The target was an anti-sigma factor antagonist from Azospira.

Target sequence: MDNQAVNRQHNGECSLALEGRLDYSNTVNFHSRCNSLIAMPEASRVILDCGKLTYIDSSGIGALMVINDRVTREGKSLELHNCSSDVKKVLKLVNLHKVLKLV

Starting minibinder sequence: SLSRYEPPALLSADGKRAILYYYDRDTGKYFRWDFEIDGDSYTVTKVNEVDAEEVRVVRKYFPGIEVFEDDDDLRATVERLAKV

Backbone model:
């Protein structure tokens, strides 16, 4: 019903596709979704698929930093996949590429 | 040495964007201030309330980050960053 990501359990992986914008208007939902992934006992790698992500601002940056810290405290890893050049520029704003694994 | 050049803000590599954190003692709330820097001037583009968790995490990964309690000090810091 609310879990449609069957491949999220492959090889200890779980993933969330980000679409459109990650900004003030949706960071609460983003936190909720990521916390659900972090809680999955069989997953050791959390993947954010950024292929459809077109915009991120300081609210999104703050949310990513918090989620990365939570994932790490649970003994898991966070990876951002398929980020556009525009999104990568914003993430480099705060040297987040030194903290996160960008694939 | 290197800690001397850790700015009290999240500063973009091109120096044109900065994010500074503020704590309001009267309300007990934290805020994130976004700045755009153009030459010697700056514009506040956003001010959003944030959880203490975000502030703690940001400072964990960027230990030079200052949490300002005086908006004059915060603005003066941006003016200094703009001159560089």
């Amino acid at each position: 019903m609310d879990n449609q990501a069957v491949n999220r359990q492959h090889n200890g992986e779980c993933s969330l596709a980000l679409e459109g914008r990650l900004d003030y208007s949706n960071t609460v939902n983003f936190h909720s979704r990521c916390n659900s992934l972090i809680a999955m006992p069989e997953a050791s790698r959390v993947i954010l698929d950024c292929g459809k992500l077109t915009y991120i601002d300081s609210s999104g940056i703050g949310a990513l930093m918090v989620i990365n810290d939570r994932v790490t405290r649970e003994g898991k890893s966070l990876e951002l996949h398929n980020c556009s050049s525009d999104v990568k520029k914003v993430l480099k704003l705060v040297n987040l590429h030194k903290v996160l694994k960008l694939v | 040495s290197l800690s001397r050049y850790e700015p009290p803000a999240l500063l973009s590599a091109d120096g044109k964007r900065a994010i500074l954190y503020y704590y309001d003692r009267d309300t007990g709330k934290y805020f994130r201030w976004d700045f755009e820097i153009d030459g010697d001037s700056y514009t506040v583009t956003k001010v959003n309330e944030v959880d203490a968790e975000e502030v703690r995490v940001v400072r964990k990964y960027f230990p030079g980050i200052e949490v300002f309690e005086d908006d004059d000090d915060l603005r003066a810091t941006v003016e200094r960053l703009a001159k560089v």

All structures and effects described here were computed, not measured by experiment.

In step 1, putting Asp34Met into the binder made its predicted affinity fall sharply. Asp34, on strand 2, had hydrogen-bonded to target Ser58, and the variant could not be placed reliably on the target. Methionine is a poor partner for a serine hydroxyl, which may explain the loss. The starting design remained the template, the best design so far and the basis for the next step.

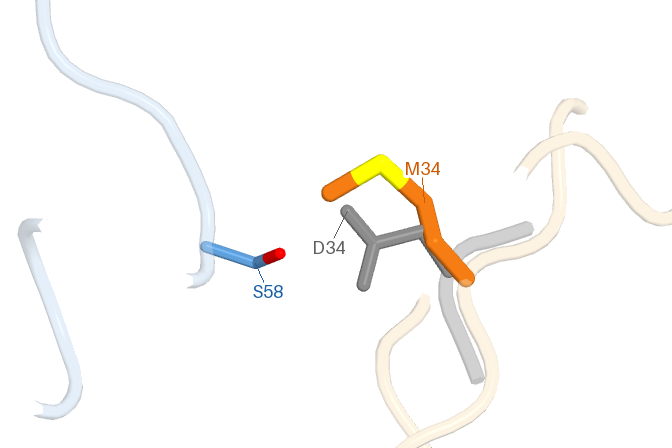
Asp34Met beside target Ser58, with the old side chain in gray, the new one in orange and the target residue in blue. Here and below, any dashes link polar atoms that lie close in one sampled model; the discussion ignores those that don't recur across predictions.

With the template as the baseline, Glu54Ile in step 2 greatly lowered predicted affinity. Glu54, on helix 1, had rested against target Gly62, but with isoleucine no dependable binding mode emerged. A glycine leaves the target's helix backbone exposed, and a branched, nonpolar side chain may have fitted that surface poorly.

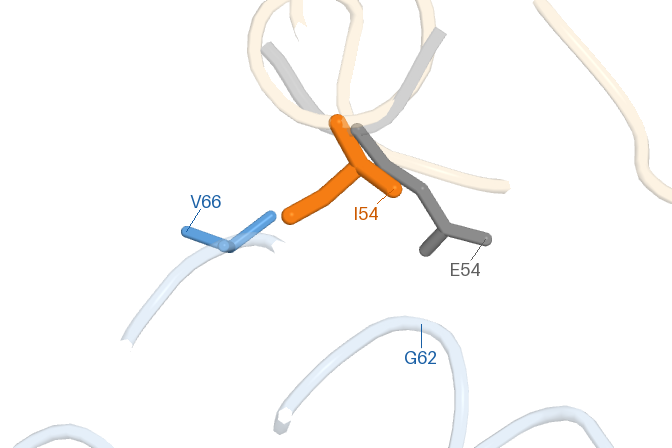
Glu54Ile overlaid on the template's pose, with target Gly62 and Val66.

In step 3, the Tyr61Trp variant's affinity was estimated to be far below the template's. Tyr61, on helix 1, had packed against target Met65, Asp69 and Val99 and hydrogen-bonded to Asp69. Tryptophan kept only the Val99 contact, suggesting that its larger ring could neither sit in the same place nor stand in for the hydroxyl.

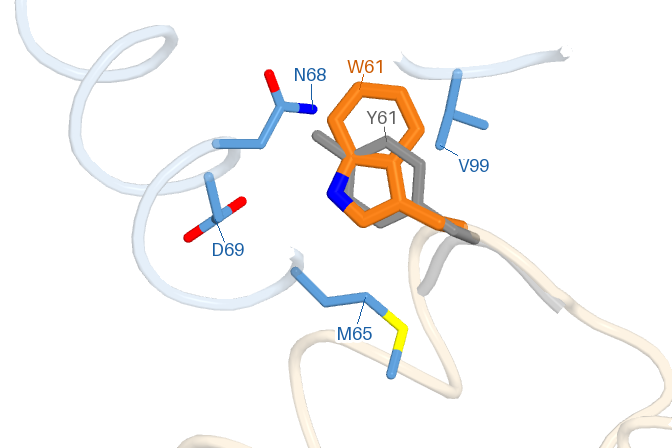
Tyr61Trp with target Met65, Asn68, Asp69 and Val99.

Step 4 combined Leu10Tyr, Val58Trp and Tyr61Glu, and the prediction was a much worse binder with no well-defined position on the target. Loop residue Leu10 had made no lasting contact, whereas Val58 and Tyr61 on helix 1 had both touched target Met65. Crowding at position 58 or loss of the ring at 61 could have been responsible, as could a new negative charge near target Asp69, but the effects were not separated.

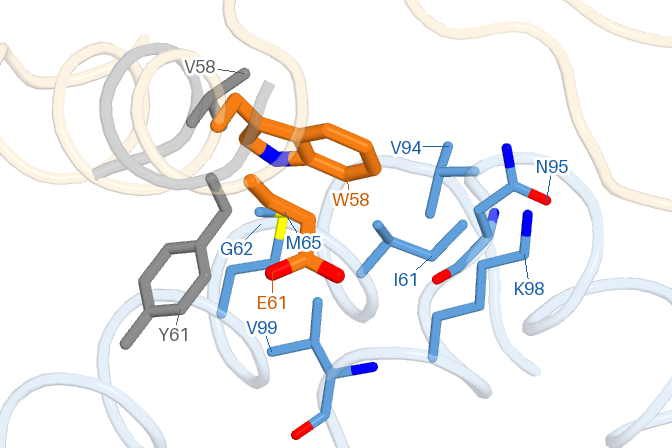
Tyr61Glu and Val58Trp overlaid on the template's pose, with target residues including Ile61, Gly62, Met65 and Val99.

With Ser12Trp, Asn48Phe and Val57Lys in step 5, the binder's computed affinity fell steeply. In the template, loop residue Ser12 touched target Leu93, Asn48 on strand 3 touched target Tyr24, and Val57 on helix 1 lay against target Met65, Val66 and Asp69. The variant gave no trustworthy complex. Either new ring, or a charge on that largely nonpolar patch of target helix, might have disrupted the fit.

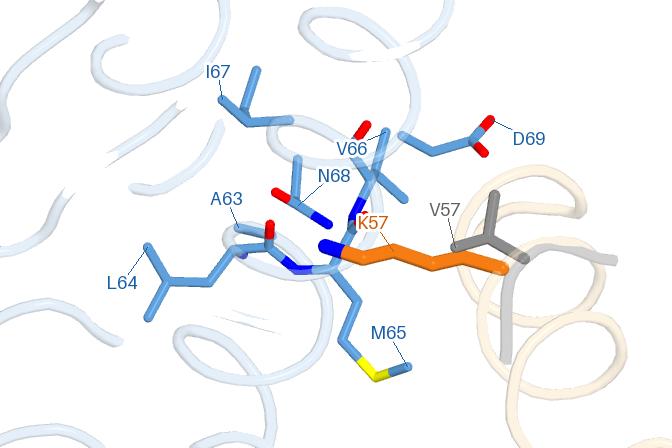
Val57Lys overlaid on the template's pose, with target residues including Met65, Val66 and Asp69.

In step 6, the Tyr61Phe variant seemed from the modelling to bind far less strongly than the template, and its placement was uncertain. Phenylalanine keeps the ring and lacks only the hydroxyl, so the hydrogen bond to target Asp69 was probably an important part of what the binder's Tyr61 contributed.

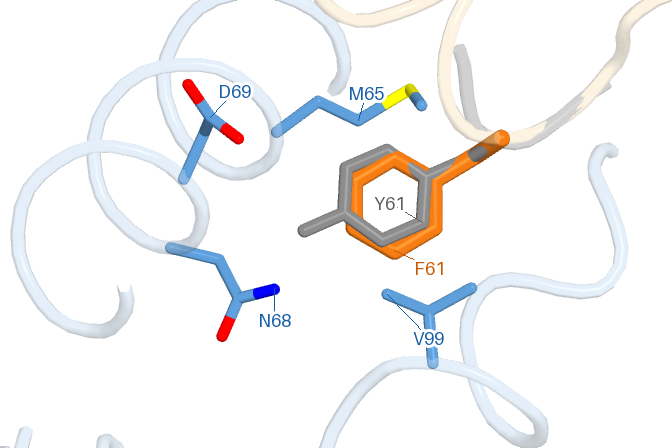
Tyr61Phe overlaid on the template's pose, with target Met65, Asn68, Asp69 and Val99.

When Glu54Thr went into the binder in step 7, predicted affinity dropped sharply and no reliable complex was found. Threonine is polar, but like isoleucine it is uncharged and branches close to the backbone. The two results suggested that the site facing target Gly62 needed glutamate's reach, its charge or its greater compatibility with a helix.

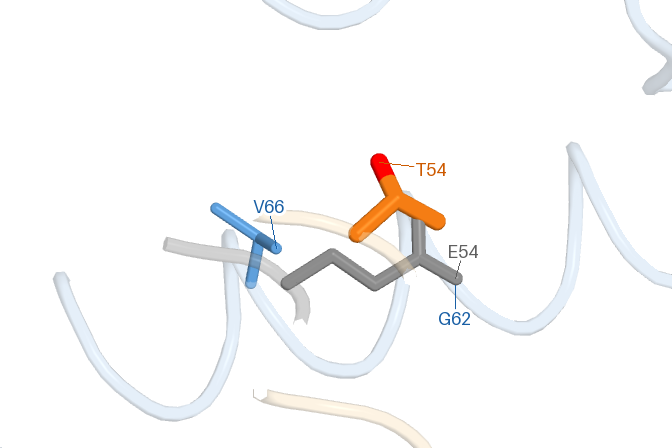
Glu54Thr with target Gly62 and Val66.

Relative to the template, Pro8Leu, Lys46Arg and Arg75Val in step 8 greatly lowered expected affinity and left the binding mode unresolved. Lys46, on strand 3, had formed a salt bridge with target Asp57, while the binder's Pro8, in a loop, and Arg75, on helix 2, had no stable contacts. Arginine preserves the charge at position 46, so the cause may have been its different shape or an effect of the other replacements on the fold.

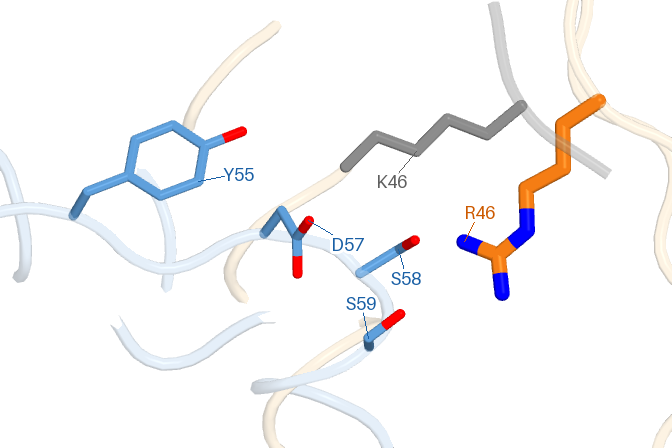
Lys46Arg overlaid on the template's pose, with target Tyr55, Asp57, Ser58 and Ser59.

In step 9, the affinity of the Glu53Ser variant was estimated to be much lower than the template's. Glu53, on helix 1, had touched target Val66 and formed a salt bridge with target Arg70. The variant could not be positioned with confidence, and a short, neutral serine presumably could replace neither interaction.

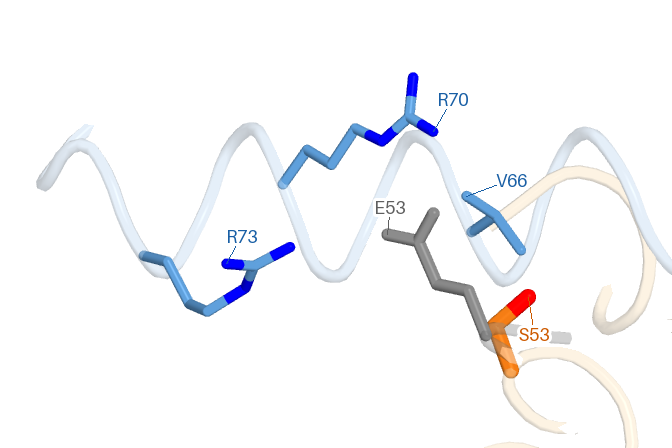
Glu53Ser overlaid on the template's pose, with target Val66, Arg70 and Arg73.

Step 10 introduced Ala13Asp, and the prediction was a better binder. Ala13, in a loop, had no persistent contact, whereas Asp13 made a backbone-to-backbone hydrogen bond with target Leu93. Since that bond did not use the side chain, aspartate may have helped by favoring a suitable loop shape. This variant became the template.

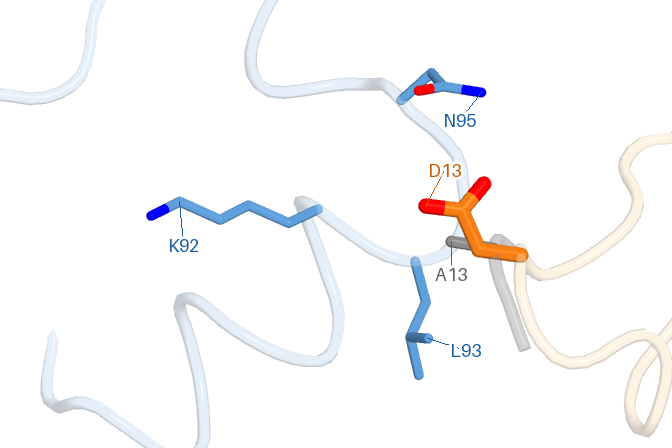
Ala13Asp with target Lys92, Leu93 and Asn95.

With Tyr61Gln in step 11, modelled affinity fell a long way, and the binder had no convincing placement. Glutamine can donate a hydrogen bond but has no ring to lay against target Met65 and Val99. Together with the earlier replacements here, this suggested that the site needed both tyrosine's ring and its hydroxyl.

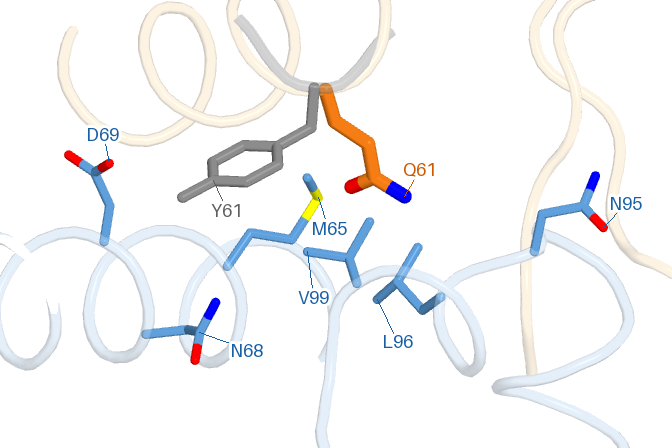
Tyr61Gln overlaid on the template's pose, with target residues including Met65, Asp69 and Val99.

In step 12, the Arg32Leu variant appeared in the predictions to bind less strongly than the template. Arg32, on strand 2, had packed against and hydrogen-bonded to target Ser58 and Ser59. Leucine, with no polar group on its side chain, kept only the packing against Ser58. Binder Asn48 gained a hydrogen bond to target Ser59, but this apparently did not compensate. Binder Asp13 also lost its backbone bond to target Leu93, and binder Tyr61 lost its hold on target Asp69.

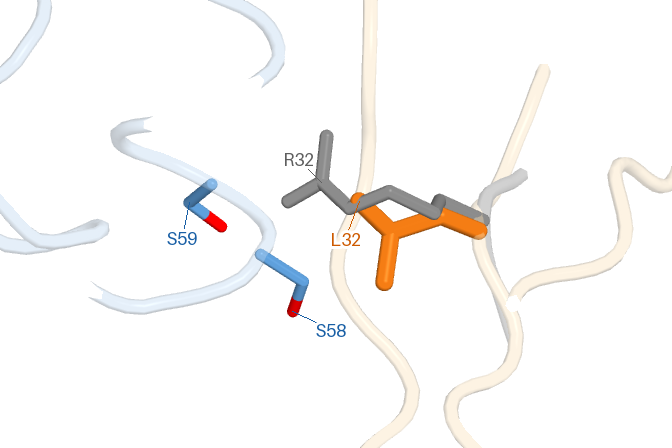
Arg32Leu with target Ser58 and Ser59.

Putting Tyr42Phe, Arg59Gln and Ile65Val into the binder in step 13 raised its predicted affinity. These positions, on strand 3, on helix 1 and in a loop respectively, had no consistent contact with the target before or after. The contacts did not explain the gain, and no single replacement could be credited. All three were carried into the template.

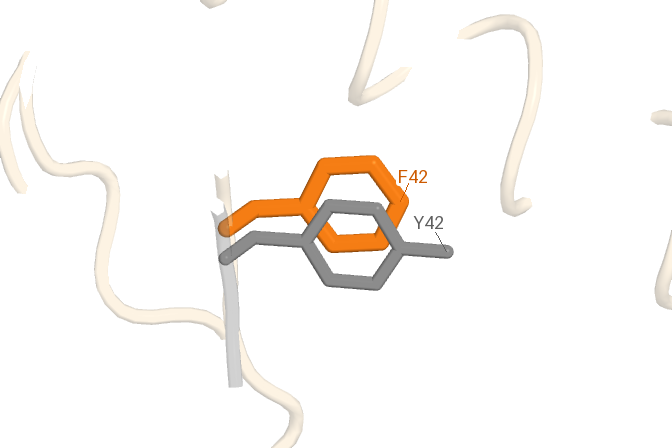
Tyr42Phe, with no target residue close enough to be drawn.

Against this new baseline, Leu10Ile in step 14 left predicted affinity about the same. Unlike leucine, isoleucine at this loop position packed against target Val94, but binder Phe62 lost a contact it had been making with target Val99. The gain and loss may have cancelled, and the template kept Leu10.

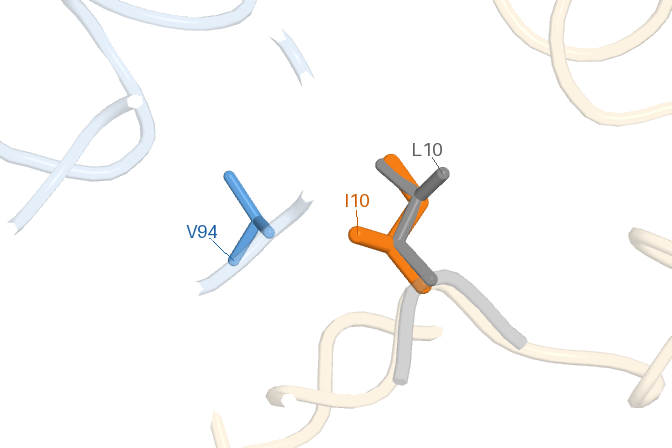
Leu10Ile with target Val94.

In step 15, the Arg17Trp variant's affinity was estimated to be higher than the template's. Arg17, on strand 1, had only grazed target Leu93. Tryptophan packed against target Ser58, Ile61, Val90 and Val94, and binder Glu54 gained a contact with target Val66. The broad indole ring probably covered this mostly hydrophobic surface better than a flexible, charged side chain could. Trp17 joined the template.

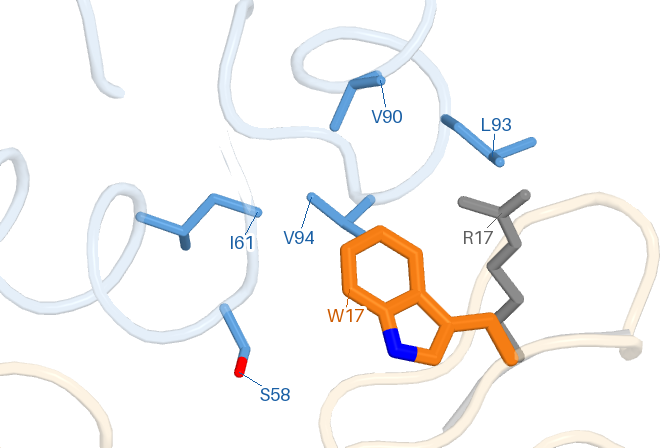
Arg17Trp with target Ser58, Ile61, Val90, Leu93 and Val94.

Step 16 introduced Asp14Phe, which was predicted to give a worse binder. Loop residue Asp14 had only brushed target Leu93, and phenylalanine found no stable contact. The neighboring binder residue Asp13 lost a hydrogen bond that it made to target Asn95 in the template, so Asp14 may have served mainly to hold the loop in shape.

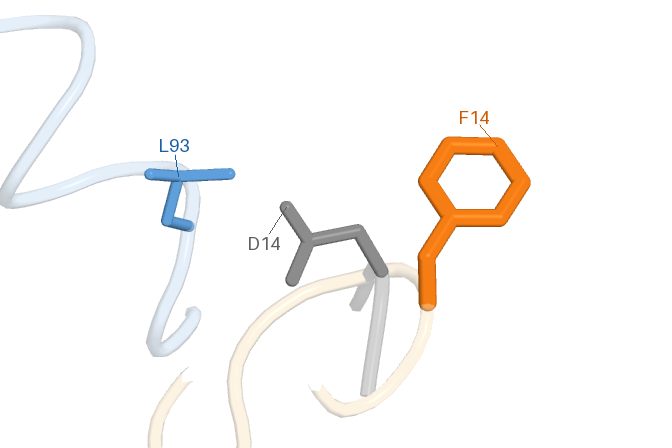
Asp14Phe with target Leu93.

With Arg32Trp in step 17, computed affinity fell sharply. Tryptophan still lay against target Ser58 and Ser59 but hydrogen-bonded to neither. As with leucine, packing alone seemed insufficient at this polar site, although the contacts did not show why tryptophan cost more.

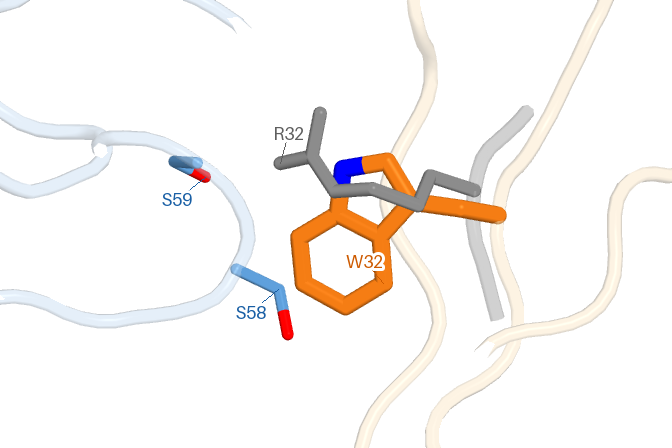
Arg32Trp with target Ser58 and Ser59.

In step 18, the variant carrying Asp34Glu, Val57Tyr and Lys60Met seemed in the modelling to bind far more weakly than the template, with no clear binding mode. Methionine could not keep the salt bridge between Lys60, on helix 1, and target Asp69. The longer Glu34 may have overshot target Ser58, and Tyr57 may have crowded target Met65 and Val66. The share of each replacement remained unknown.

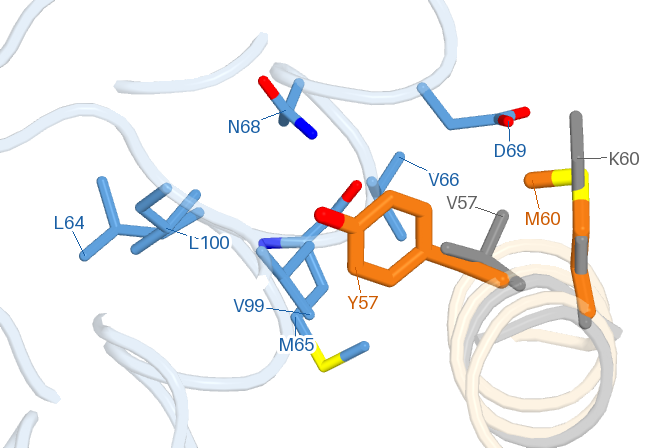
Val57Tyr and Lys60Met overlaid on the template's pose, with target residues including Met65, Val66 and Asp69.

When Arg32Tyr was put into the binder in step 19, predicted affinity held at about the template's level. Tyrosine packed against target Ser58 and Ser59 and hydrogen-bonded to Ser59, including its backbone. Binder Lys46 gained a hydrogen bond to target Tyr55, while binder Trp17 lost contact with target Ser58. Compared with leucine and tryptophan, this suggested that hydrogen bonding to the serine site mattered more than positive charge. The template kept Arg32.

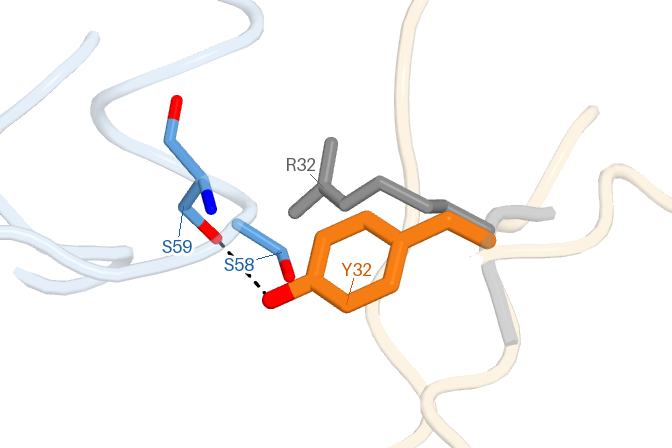
Arg32Tyr with target Ser58 and Ser59.

The best design was the template from step 15, carrying Ala13Asp, Arg17Trp, Tyr42Phe, Arg59Gln and Ile65Val. Its interface was modelled with confidence, and it was predicted to bind far better than the starting design.

Final sequence: SLSRYEPPALLSDDGKWAILYYYDRDTGKYFRWDFEIDGDSFTVTKVNEVDAEEVRVVQKYFPGVEVFEDDDDLRATVERLAKV

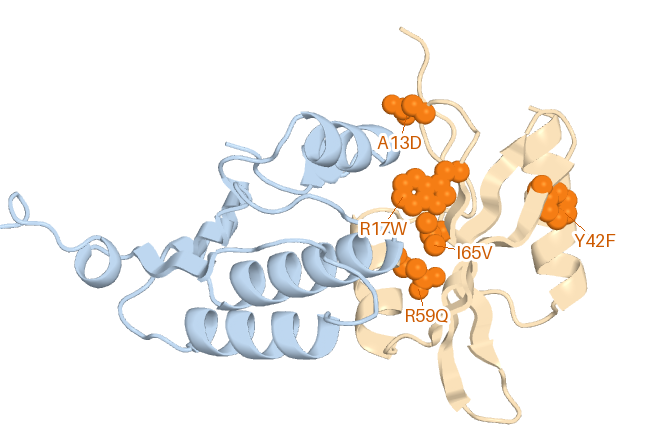
The final complex, with the target in pale blue, the binder in pale orange and the side chains that differ from the start as orange spheres.

Along the target helix running from Gly62 to Arg70, the predictions favored a binder helix that paired compact nonpolar side chains with matching charges. Binder Val57 and Val58 covered target Met65, helped by the binder's loop residue Phe62, and binder Glu54 lay across target Gly62 and Val66. Binder Glu53 and Lys60 formed salt bridges with target Arg70 and Asp69 respectively, while binder Tyr61 supplied both a ring for packing and a hydroxyl for that same aspartate.

Around target Asp57, Ser58 and Ser59, they favored polar partners on the binder's strands: Lys46, Asp34, and arginine or tyrosine at position 32. Gains came where contact had been slight or absent, with binder Trp17 covering target Ile61, Val90 and Val94, and the binder's Asp13 loop hydrogen-bonding to target Leu93 and Asn95. On the binder, the predictions argued against replacing Tyr61, putting isoleucine or threonine at position 54, shortening Glu53 to serine, placing phenylalanine at position 14, or trading the hydrogen bonds at positions 32 and 34 for hydrophobic bulk.